The starting design is a 122-residue nanobody that settles into no reliable position on its target, an SsgA family sporulation and cell division regulator from Streptomyces. Every structure and binding outcome here is a computed prediction, and none comes from an experiment.

Target sequence: MPITLEQATGARLLTADEQELAVPATLRYTSADPQSVHFVFPPWISLDGEEVTWRFARVLLEQGMQTPAVLGNVHVRPYGPSRTVVELRAEEGVAAVTFATSVLRRFLVSSLRVGD

Starting binder sequence: QVQLQESGGGLVQAGGSLRLSCAASGSIDDIVATGWYRQAPGKEREFVATIIFQVIKNYADSVKGRFTISRDNAKNTVYLQMNSLKPEDTAVYYCAVGTVDPGDPPNPREYWGQGTQVTVSS

Backbone model:
């Protein structure tokens, strides 16, 4: 039976002029998709009433919290002493969202227990 | 307090192309999503395309491969490039934006343009 771990957290969207917009997020991991993590934003952010999900490799998050790492269009790197930024890159620009590194670390540690 | 101005609609023959524009002004710092919807006569308004966090694009199945949504952040303008148009694409096209209200509980706000007519003749 698949097990799902969810961790609610505050995230911060970085704007082009170095300002930040607070957005709520849920960090999600499931044993049914053990190589990925999901960053989920609530449906009321979206115009179509659907959750917004960023799905990417768990190992990319683990590596990027320590030193910059890239896989495909997803870049993860430390952002100052206490935060980690996750970037989605596209033709039109970059969406960049930061999270507290301590929250990401606890989430990833907890996910090892679910994956095992 | 977001104002939306659509443009670029018109009459085009089947197989043709149009580009719609939606310029946003006012309190635009909180916009996290922009999208296009359409409504044909006698039908319900339907989703066409969205762009979320400036980069995540979603499309209705009926337009995938033919329509492309894009954003010019410097102009706060969202575009819908419509290629290989069919008579079934005839509708009023509406621009919409979603904002994140930082209150507790947070509430999305939606703002809508007045629409632009697209007519595709056979």
């Amino acid at each position: 039976m698949p097990i799902t771990l969810e961790q609610a957290t505050g995230a911060r969207l970085l704007t082009a002029d170095e300002q930040e917009l607070a957005v709520p997020a849920t960090l999600r991991y499931t044993s049914a998709d053990p190589q990925s993590v999901h960053f989920v934003f609530p449906p009321w952010i979206s115009l179509d009433g659907e959750e917004v999900t960023w799905r990417f490799a768990r190992v990319l998050l683990e590596q990027g919290m320590q030193t910059p790492a890239v896989l495909g269009n997803v870049h993860v790197r430390p952002y100052g002493p206490s935060r980690t930024v996750v970037e989605l890159r596209a033709e039109e620009g970059v969406a960049a969202v930061t999270f507290a590194t301590s929250v990401l670390r606890r989430f990833l540690v907890s996910s090892l227990r679910v994956g095992d | 307090q977001v104002q939306l101005q659509e443009s670029g609609g018109g009459l085009v023959q089947a197989g043709g192309s149009l580009r719609l524009s939606c310029a946003a002004s006012g309190s635009i710092d909180d916009i996290v999503a922009t999208g296009w919807y359409r409504q044909a006569p006698g039908k319900e308004r339907e989703f066409v395309a969205t762009i979320i966090f400036q980069v995540i694009k979603n499309y209705a199945d009926s337009v995938k491969g033919r329509f492309t949504i894009s954003r010019d952040n410097a102009k706060n303008t969202v575009y819908l490039q419509m290629n290989s148009l069919k008579p079934e694409d005839t509708a009023v096209y509406y621009c919409a934006v979603g904002t994140v209200d930082p209150g507790d509980p947070p509430n999305p706000r939606e703002y809508w343009g007045q629409g632009t007519q697209v007519t595709v003749s056979s």

Residues are numbered sequentially along each chain, not by an antibody scheme. Each candidate is made from, and compared with, the best design so far, called the parent sequence.

## Candidate 1

How does the binder fare with F53→L/P106→G, in its CDR2 and CDR3 loops?

It ranks worse, so the starting design stays. The edits remove an aromatic ring and free a constrained backbone, but neither design is placed reliably enough for contacts to explain the difference.

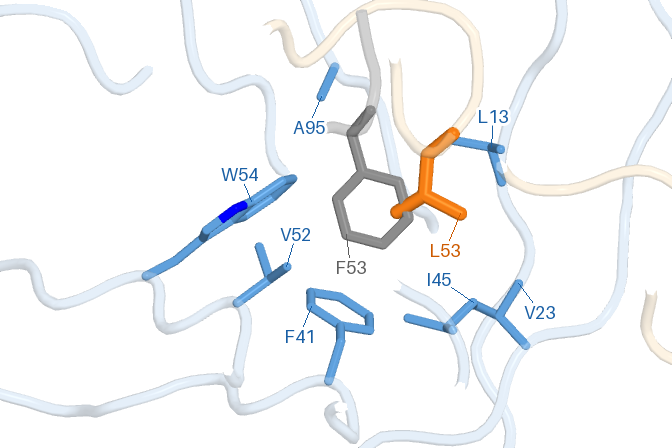
F53→L is shown with the old side chain in gray, the new one in orange, and target residues including L13, F41, I45 and W54 in blue. These views use one predicted model apiece and draw its polar contacts as dashes; only those that persist from model to model count as bonds in the text.

## Candidate 2

What does N107→T do in CDR3?

This candidate ranks better and becomes the parent sequence. The binder now adopts a definite position, although its T107 makes no consistent contact with the target. The branched threonine may act indirectly, through the shape of the loop.

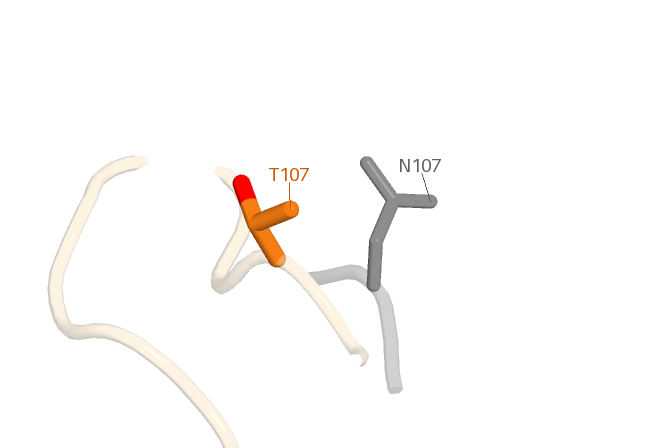
N107→T is shown with the old binder laid onto the new pose and no target residue near enough to draw.

## Candidate 3

Does T34→V in CDR1 change the ranking?

The ranking is about the same, and the edit is not kept. Valine replaces threonine's hydroxyl with a methyl group, and both residues only graze target L47, which may leave little for that change to influence.

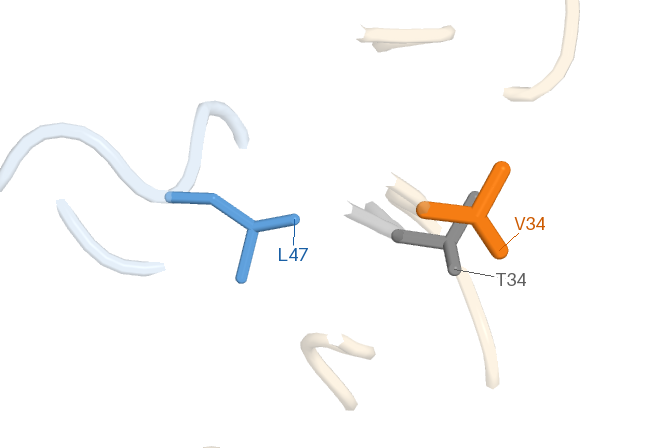
T34→V is shown beside target L47.

## Candidate 4

What happens with the CDR3 edit P106→G alone?

It ranks far better and is carried forward. Neither residue holds a lasting contact with the target, but binder V100 now rests against target L21, and binder E110 replaces binder P108 against target W44. Glycine's flexibility plausibly lets the loop rearrange around these hydrophobic side chains.

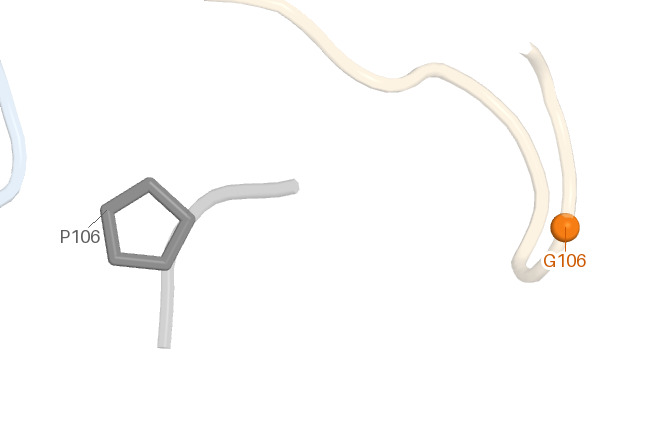
P106→G is shown with the old binder overlaid on the new pose and no target residue within drawing range.

## Candidate 5

How does CDR3 respond to G98→L?

The candidate ranks far worse and is dropped. Binder G98 lightly brushes target W44 and L47, whereas the leucine version has no dependable placement. The extra bulk may not fit the way this parent sequence sits.

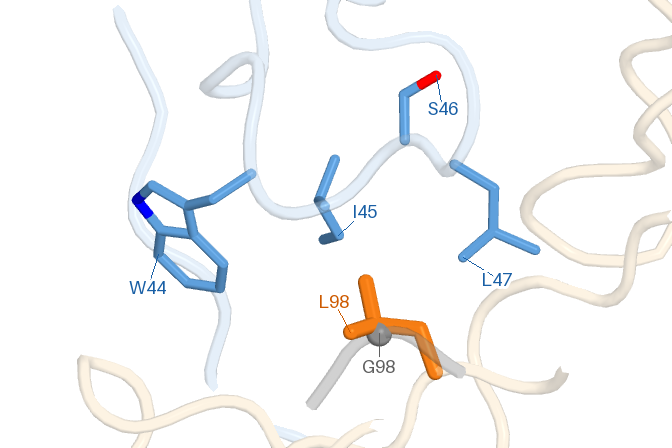
G98→L is shown with target W44, I45, S46 and L47.

## Candidate 6

What follows from I52→V in CDR2?

The binder is predicted to bind far more weakly, so it keeps I52. That isoleucine lies against target I45 and S46, where a helix gives way to a loop. With valine, one carbon smaller, no convincing arrangement emerges, suggesting that the longer reach helps seat the binder.

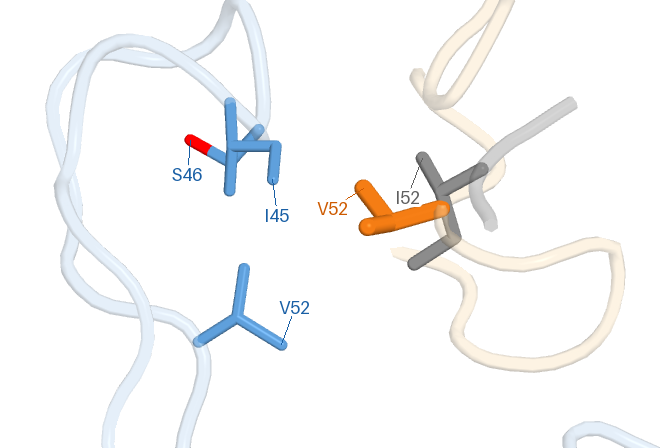
I52→V is shown with target I45, S46 and V52.

## Candidate 7

How does A33→S/I56→T/N58→K, spanning CDR1 and CDR2, compare with the parent sequence?

It ranks worse and is set aside. Binder A33 contacts target I45 and L47; serine keeps the latter contact and hydrogen-bonds to the I45 backbone. Binder K58 forms a salt bridge with target D48, where asparagine has no regular partner.

However, binder I56 lies against target A90, G93 and A95, while threonine only skims target L88. Binder F53 also loses target V52 and A95, and binder K57 loses its backbone hydrogen bond to target E92. These losses may outweigh the gains, though no single edit can be blamed.

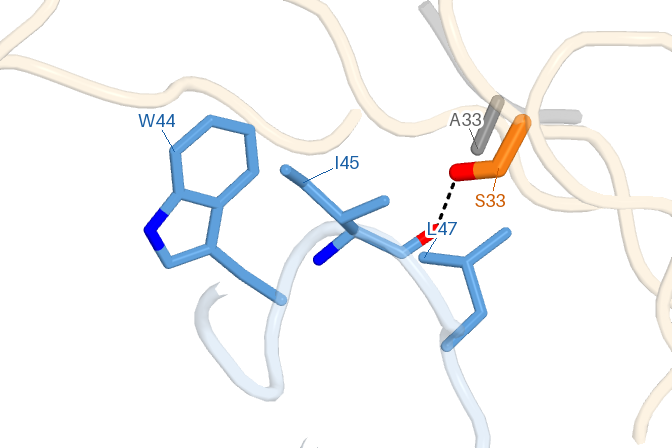
A33→S is shown with target W44, I45 and L47.

## Candidate 8

What comes of A33→S/I52→V/G98→L, with one edit in each CDR?

The combination ranks far worse, leaving the parent sequence unchanged. The original residues meet the target stretch from W44 to L47, but the edited binder cannot be placed with confidence. I52→V and G98→L each have that effect alone, and the serine does not rescue them.

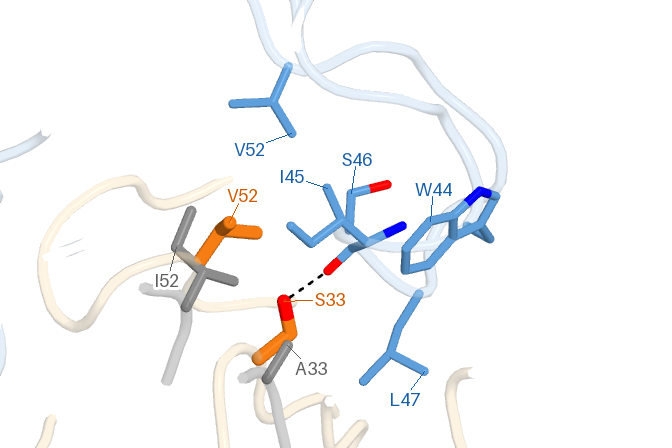
A33→S/I52→V is shown with target W44, I45, S46, L47 and V52.

## Candidate 9

Where does the CDR1 pair A33→S/T34→M rank?

It ranks worse and is not retained. Binder S33 again trades alanine's packing on target I45 for a hydrogen bond to its backbone, while binder M34, like threonine, hardly meets target L47. Some contacts form elsewhere, but binder F53, I56 and K57 lose their links to target V52, A90 and E92, respectively. The resemblance to candidate 7 suggests that serine may unsettle CDR2 in this parent sequence.

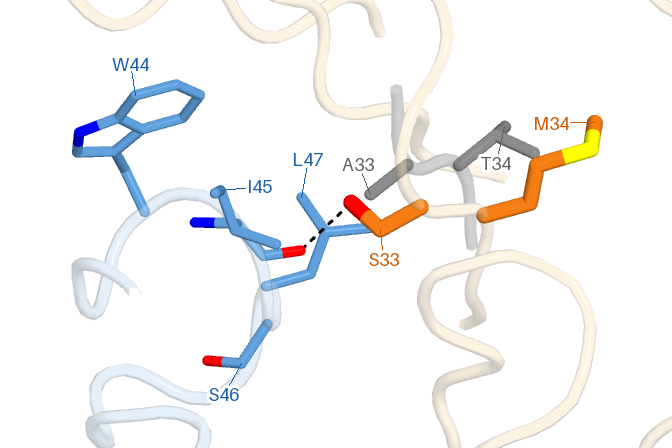
A33→S/T34→M is shown with target W44, I45, S46 and L47.

## Candidate 10

What is the effect of I56→T/N58→K/G98→L, across CDR2 and CDR3?

The candidate ranks better, and all three edits enter the parent sequence. The binder shifts on the target. Its residue 56 leaves target A90, G93 and A95 to lie against target V52 and hydrogen-bond to target W54. Binder K58, unlike the unengaged asparagine, makes a salt bridge with target D48 and hydrogen bonds to the backbone of target E50 and E51, a natural match for this acidic loop.

Binder L98 now presses against target I45, S46 and L47, well beyond glycine's light touch, while binder A33 gives up its packing there. Since leucine alone ranks far worse, and the CDR2 pair ranks worse alongside A33→S, the benefit probably depends on the combination and its shifted position.

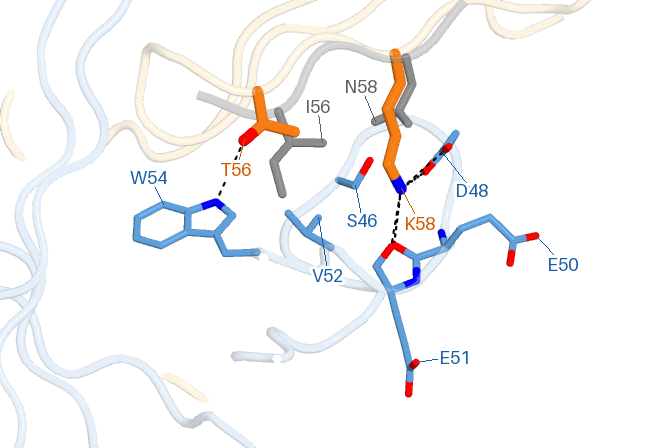
I56→T/N58→K is shown near target D48, E50, E51, V52 and W54, with the old binder laid onto the new pose.

## Candidate 11

How does V55→A in CDR2 affect the prediction?

The binder is expected to bind more weakly, so valine stays. Binder V55 spans target A90, V94 and A95, all in strands, whereas alanine reaches only A95. Binder F53 gains target V97, but binder T56 loses target V52. A lone methyl group seems too small to cover this nonpolar patch.

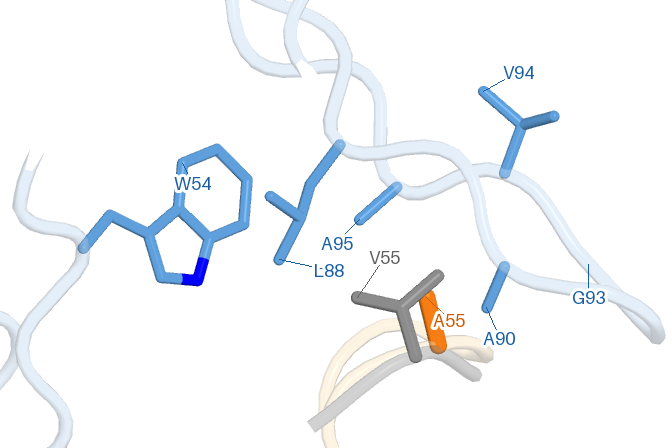
V55→A is shown with target residues including L88, A90, V94 and A95.

## Candidate 12

What does F53→Y, which adds a hydroxyl in CDR2, do to the design?

It ranks far worse and is discarded. Binder F53 nestles among target L13, F41, I45 and W54. Tyrosine keeps the first three but loses W54, and binder V32 comes away from target I45. A likely reason is the cost of putting a polar group into so hydrophobic a pocket.

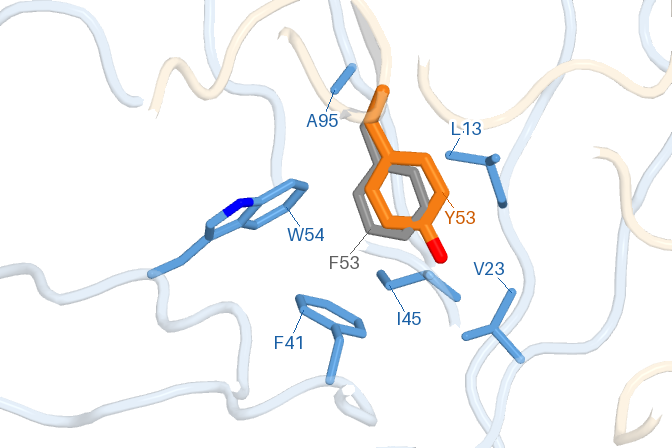
F53→Y is shown with target residues including L13, F41, I45 and W54.

## Candidate 13

How does G106→N in CDR3 turn out?

It ranks roughly level with the parent sequence, which keeps glycine. Asparagine turns a glancing contact with target W44 into closer packing, but binder V100 loses target L21. The two changes may cancel.

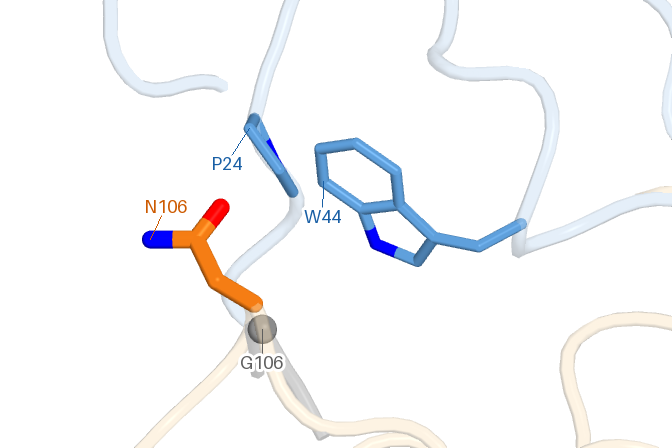
G106→N is shown with target P24 and W44.

## Candidate 14

What happens when V32→L/V100→Y enlarges side chains in CDR1 and CDR3?

The candidate is predicted to bind more tightly and becomes the parent sequence. Binder residue 32 switches from target I45 to W44. Binder residue 100 keeps target L21 and exchanges target W44 for A22, also hydrogen-bonding to the A22 backbone. The larger residues appear to share out the surface, one on the helix and one on the strand, but their contributions cannot be separated.

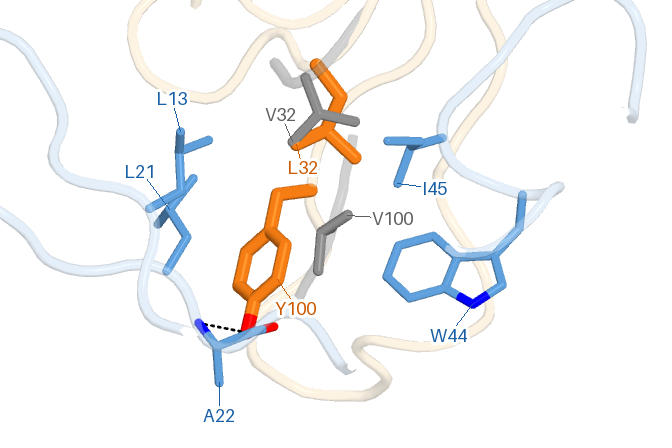
V32→L/V100→Y is shown with target L13, L21, A22, W44 and I45.

## Candidate 15

How does D30→N/F53→L/T99→R, touching all three CDRs, fare?

It ranks far worse, and none of the edits is adopted. Binder L53 retains target F41, I45 and W54 but lacks phenylalanine's contact with target L13. Binder N30 grazes target Q19 and L21, where aspartate has no stable contact, and binder residue 99 stays unengaged. Binder L32 also loses target W44, and binder Y100 its hydrogen bond to target A22. A less completely filled pocket is a plausible cause, though F53→L is never tested alone.

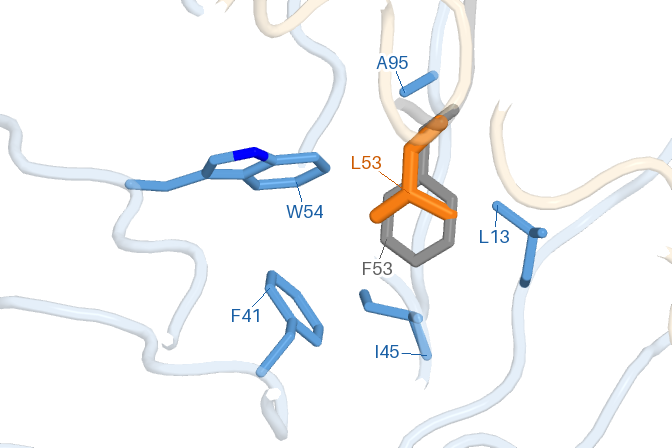
F53→L is shown with target L13, F41, I45, W54 and A95.

## Candidate 16

What is the outcome of V55→R in CDR2?

The design ranks far worse, and the parent sequence stands. Binder V55 sits against target L88, A90, V94 and A95, but with arginine the binder has no well-defined position. A long, charged side chain probably suits this nonpolar patch poorly. Together with the alanine result, this points to a preference for a medium-sized hydrophobic residue.

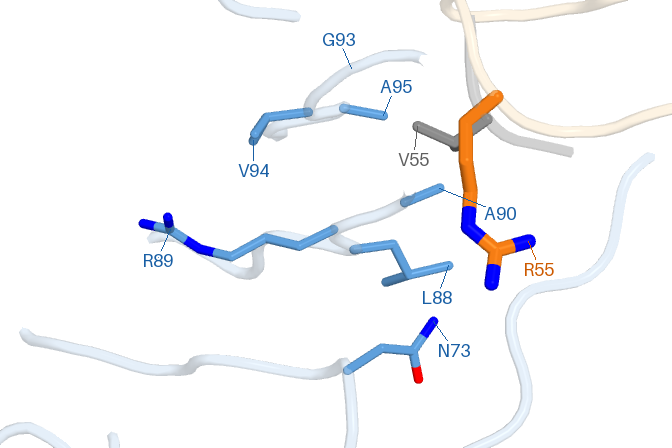
V55→R is shown with target residues including L88, R89, A90, V94 and A95.

## Candidate 17

Where does A33→S/Q54→G/T99→R, again one edit per CDR, leave the binder?

It ranks better, and the three edits are kept. Binder S33 hydrogen-bonds to the backbone of target I45, a residue that alanine now only brushes. Binder Q54 skims target E92, G93 and V94, glycine skims only E92, and binder residue 99 still has no regular partner. Binder D30 gains target L21 and binder L32 gains target I45, while binder T56 loses target V52.

Serine may fit here because, unlike in candidates 7 and 9, alanine has little packing to give up. The improvement cannot be assigned to it alone, however.

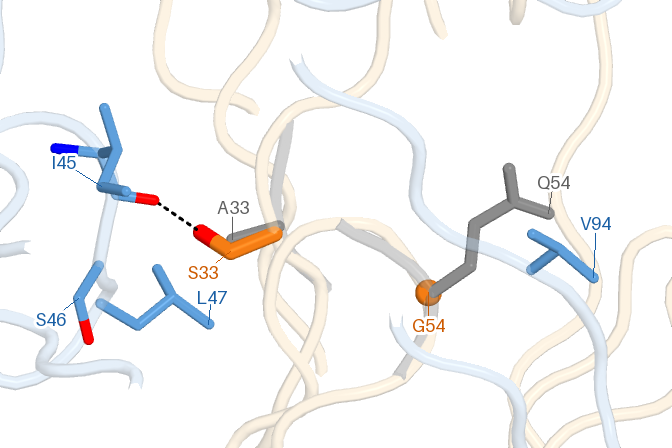
A33→S/Q54→G is shown with target I45, S46, L47 and V94.

## Candidate 18

What does G35→I do in CDR1?

This candidate is predicted to bind far more weakly and is dropped. Isoleucine lies firmly against target L47, which glycine scarcely reaches, and binder T50 and L98 gain contacts too. Yet binder Y37 loses its packing on target L47, and binder L32 loses target W44 and I45. The added bulk seems to displace well-placed neighbors.

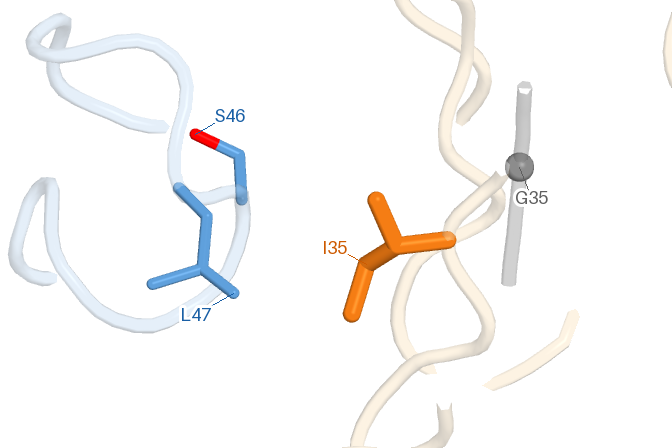
G35→I is shown with target S46 and L47.

## Candidate 19

How does L32→S/V55→A, in CDR1 and CDR2, compare?

It ranks far worse, so the parent sequence remains. Binder S32 holds neither of leucine's contacts with target W44 and I45, and binder A55 keeps target A95 while losing A90 and V94. Binder Y100 also moves from target A22 to I45. Shrinking two hydrophobic side chains probably leaves both patches poorly covered, in line with the earlier result for V55→A.

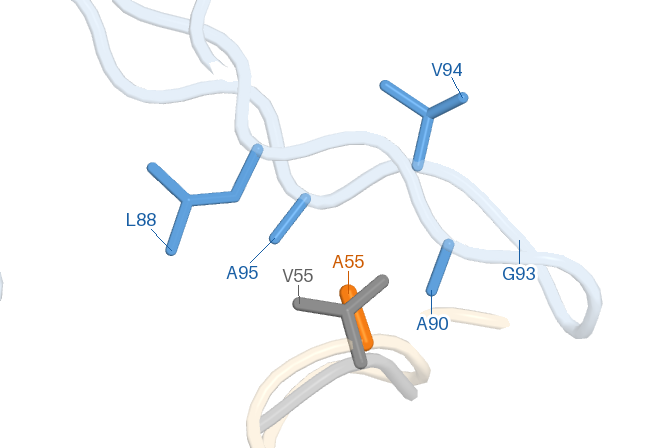
V55→A is shown with target L88, A90, G93, V94 and A95.

## What the predictions favor

The best design overall is candidate 17, which ranks far better than the start and has a confidently predicted interface. It carries V32→L/A33→S/Q54→G/I56→T/N58→K/G98→L/T99→R/V100→Y/P106→G/N107→T.

Final binder sequence: QVQLQESGGGLVQAGGSLRLSCAASGSIDDILSTGWYRQAPGKEREFVATIIFGVTKKYADSVKGRFTISRDNAKNTVYLQMNSLKPEDTAVYYCAVLRYDPGDPGTPREYWGQGTQVTVSS

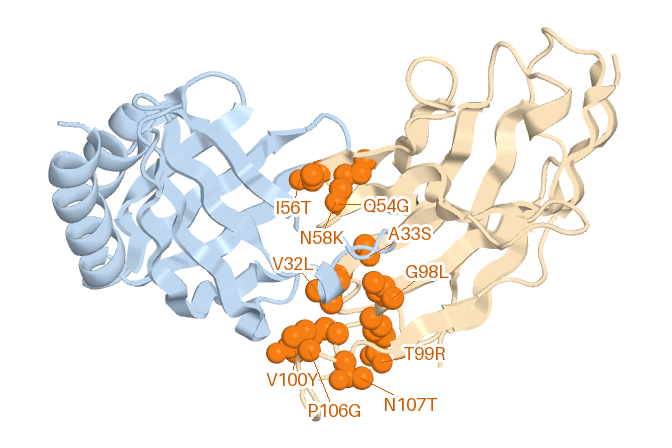
The whole final complex is shown with the target in pale blue, the binder in pale orange, and side chains that differ from the start as orange spheres.

The predictions favor a hydrophobic center supplied by the binder's CDR2: isoleucine at 52 against target I45, S46 and V52, phenylalanine at 53 among target L13, F41, I45 and W54, and valine at 55 on target A90, V94 and A95. Binder L32 covers target W44 and I45, while binder L98 and framework residues Y37 and F47 gather around target L47. Binder Y100 extends the interface to target L21 and A22.

Around that center, the favored design offers matched polar partners. Binder K57 and K58 form salt bridges with target E92 and D48, respectively, and the small hydroxyl-bearing binder residues S33 and T56 hydrogen-bond to the target's I45 backbone and W54. Several of these residues arrive in groups, so their value may depend on their neighbors. Binder G106 and T107 each improve the ranking without a lasting contact of their own, probably by shaping CDR3.

The predictions argue against shortening binder residues 52 or 55, adding a hydroxyl at 53, putting arginine at 55, or replacing glycine at 35 with bulky isoleucine. Leucine at 53 and serine at 32 also look unfavorable, though only tested in combinations. Above all, they favor side chains that cover the target's hydrophobic patches without displacing the binder residues already seated there.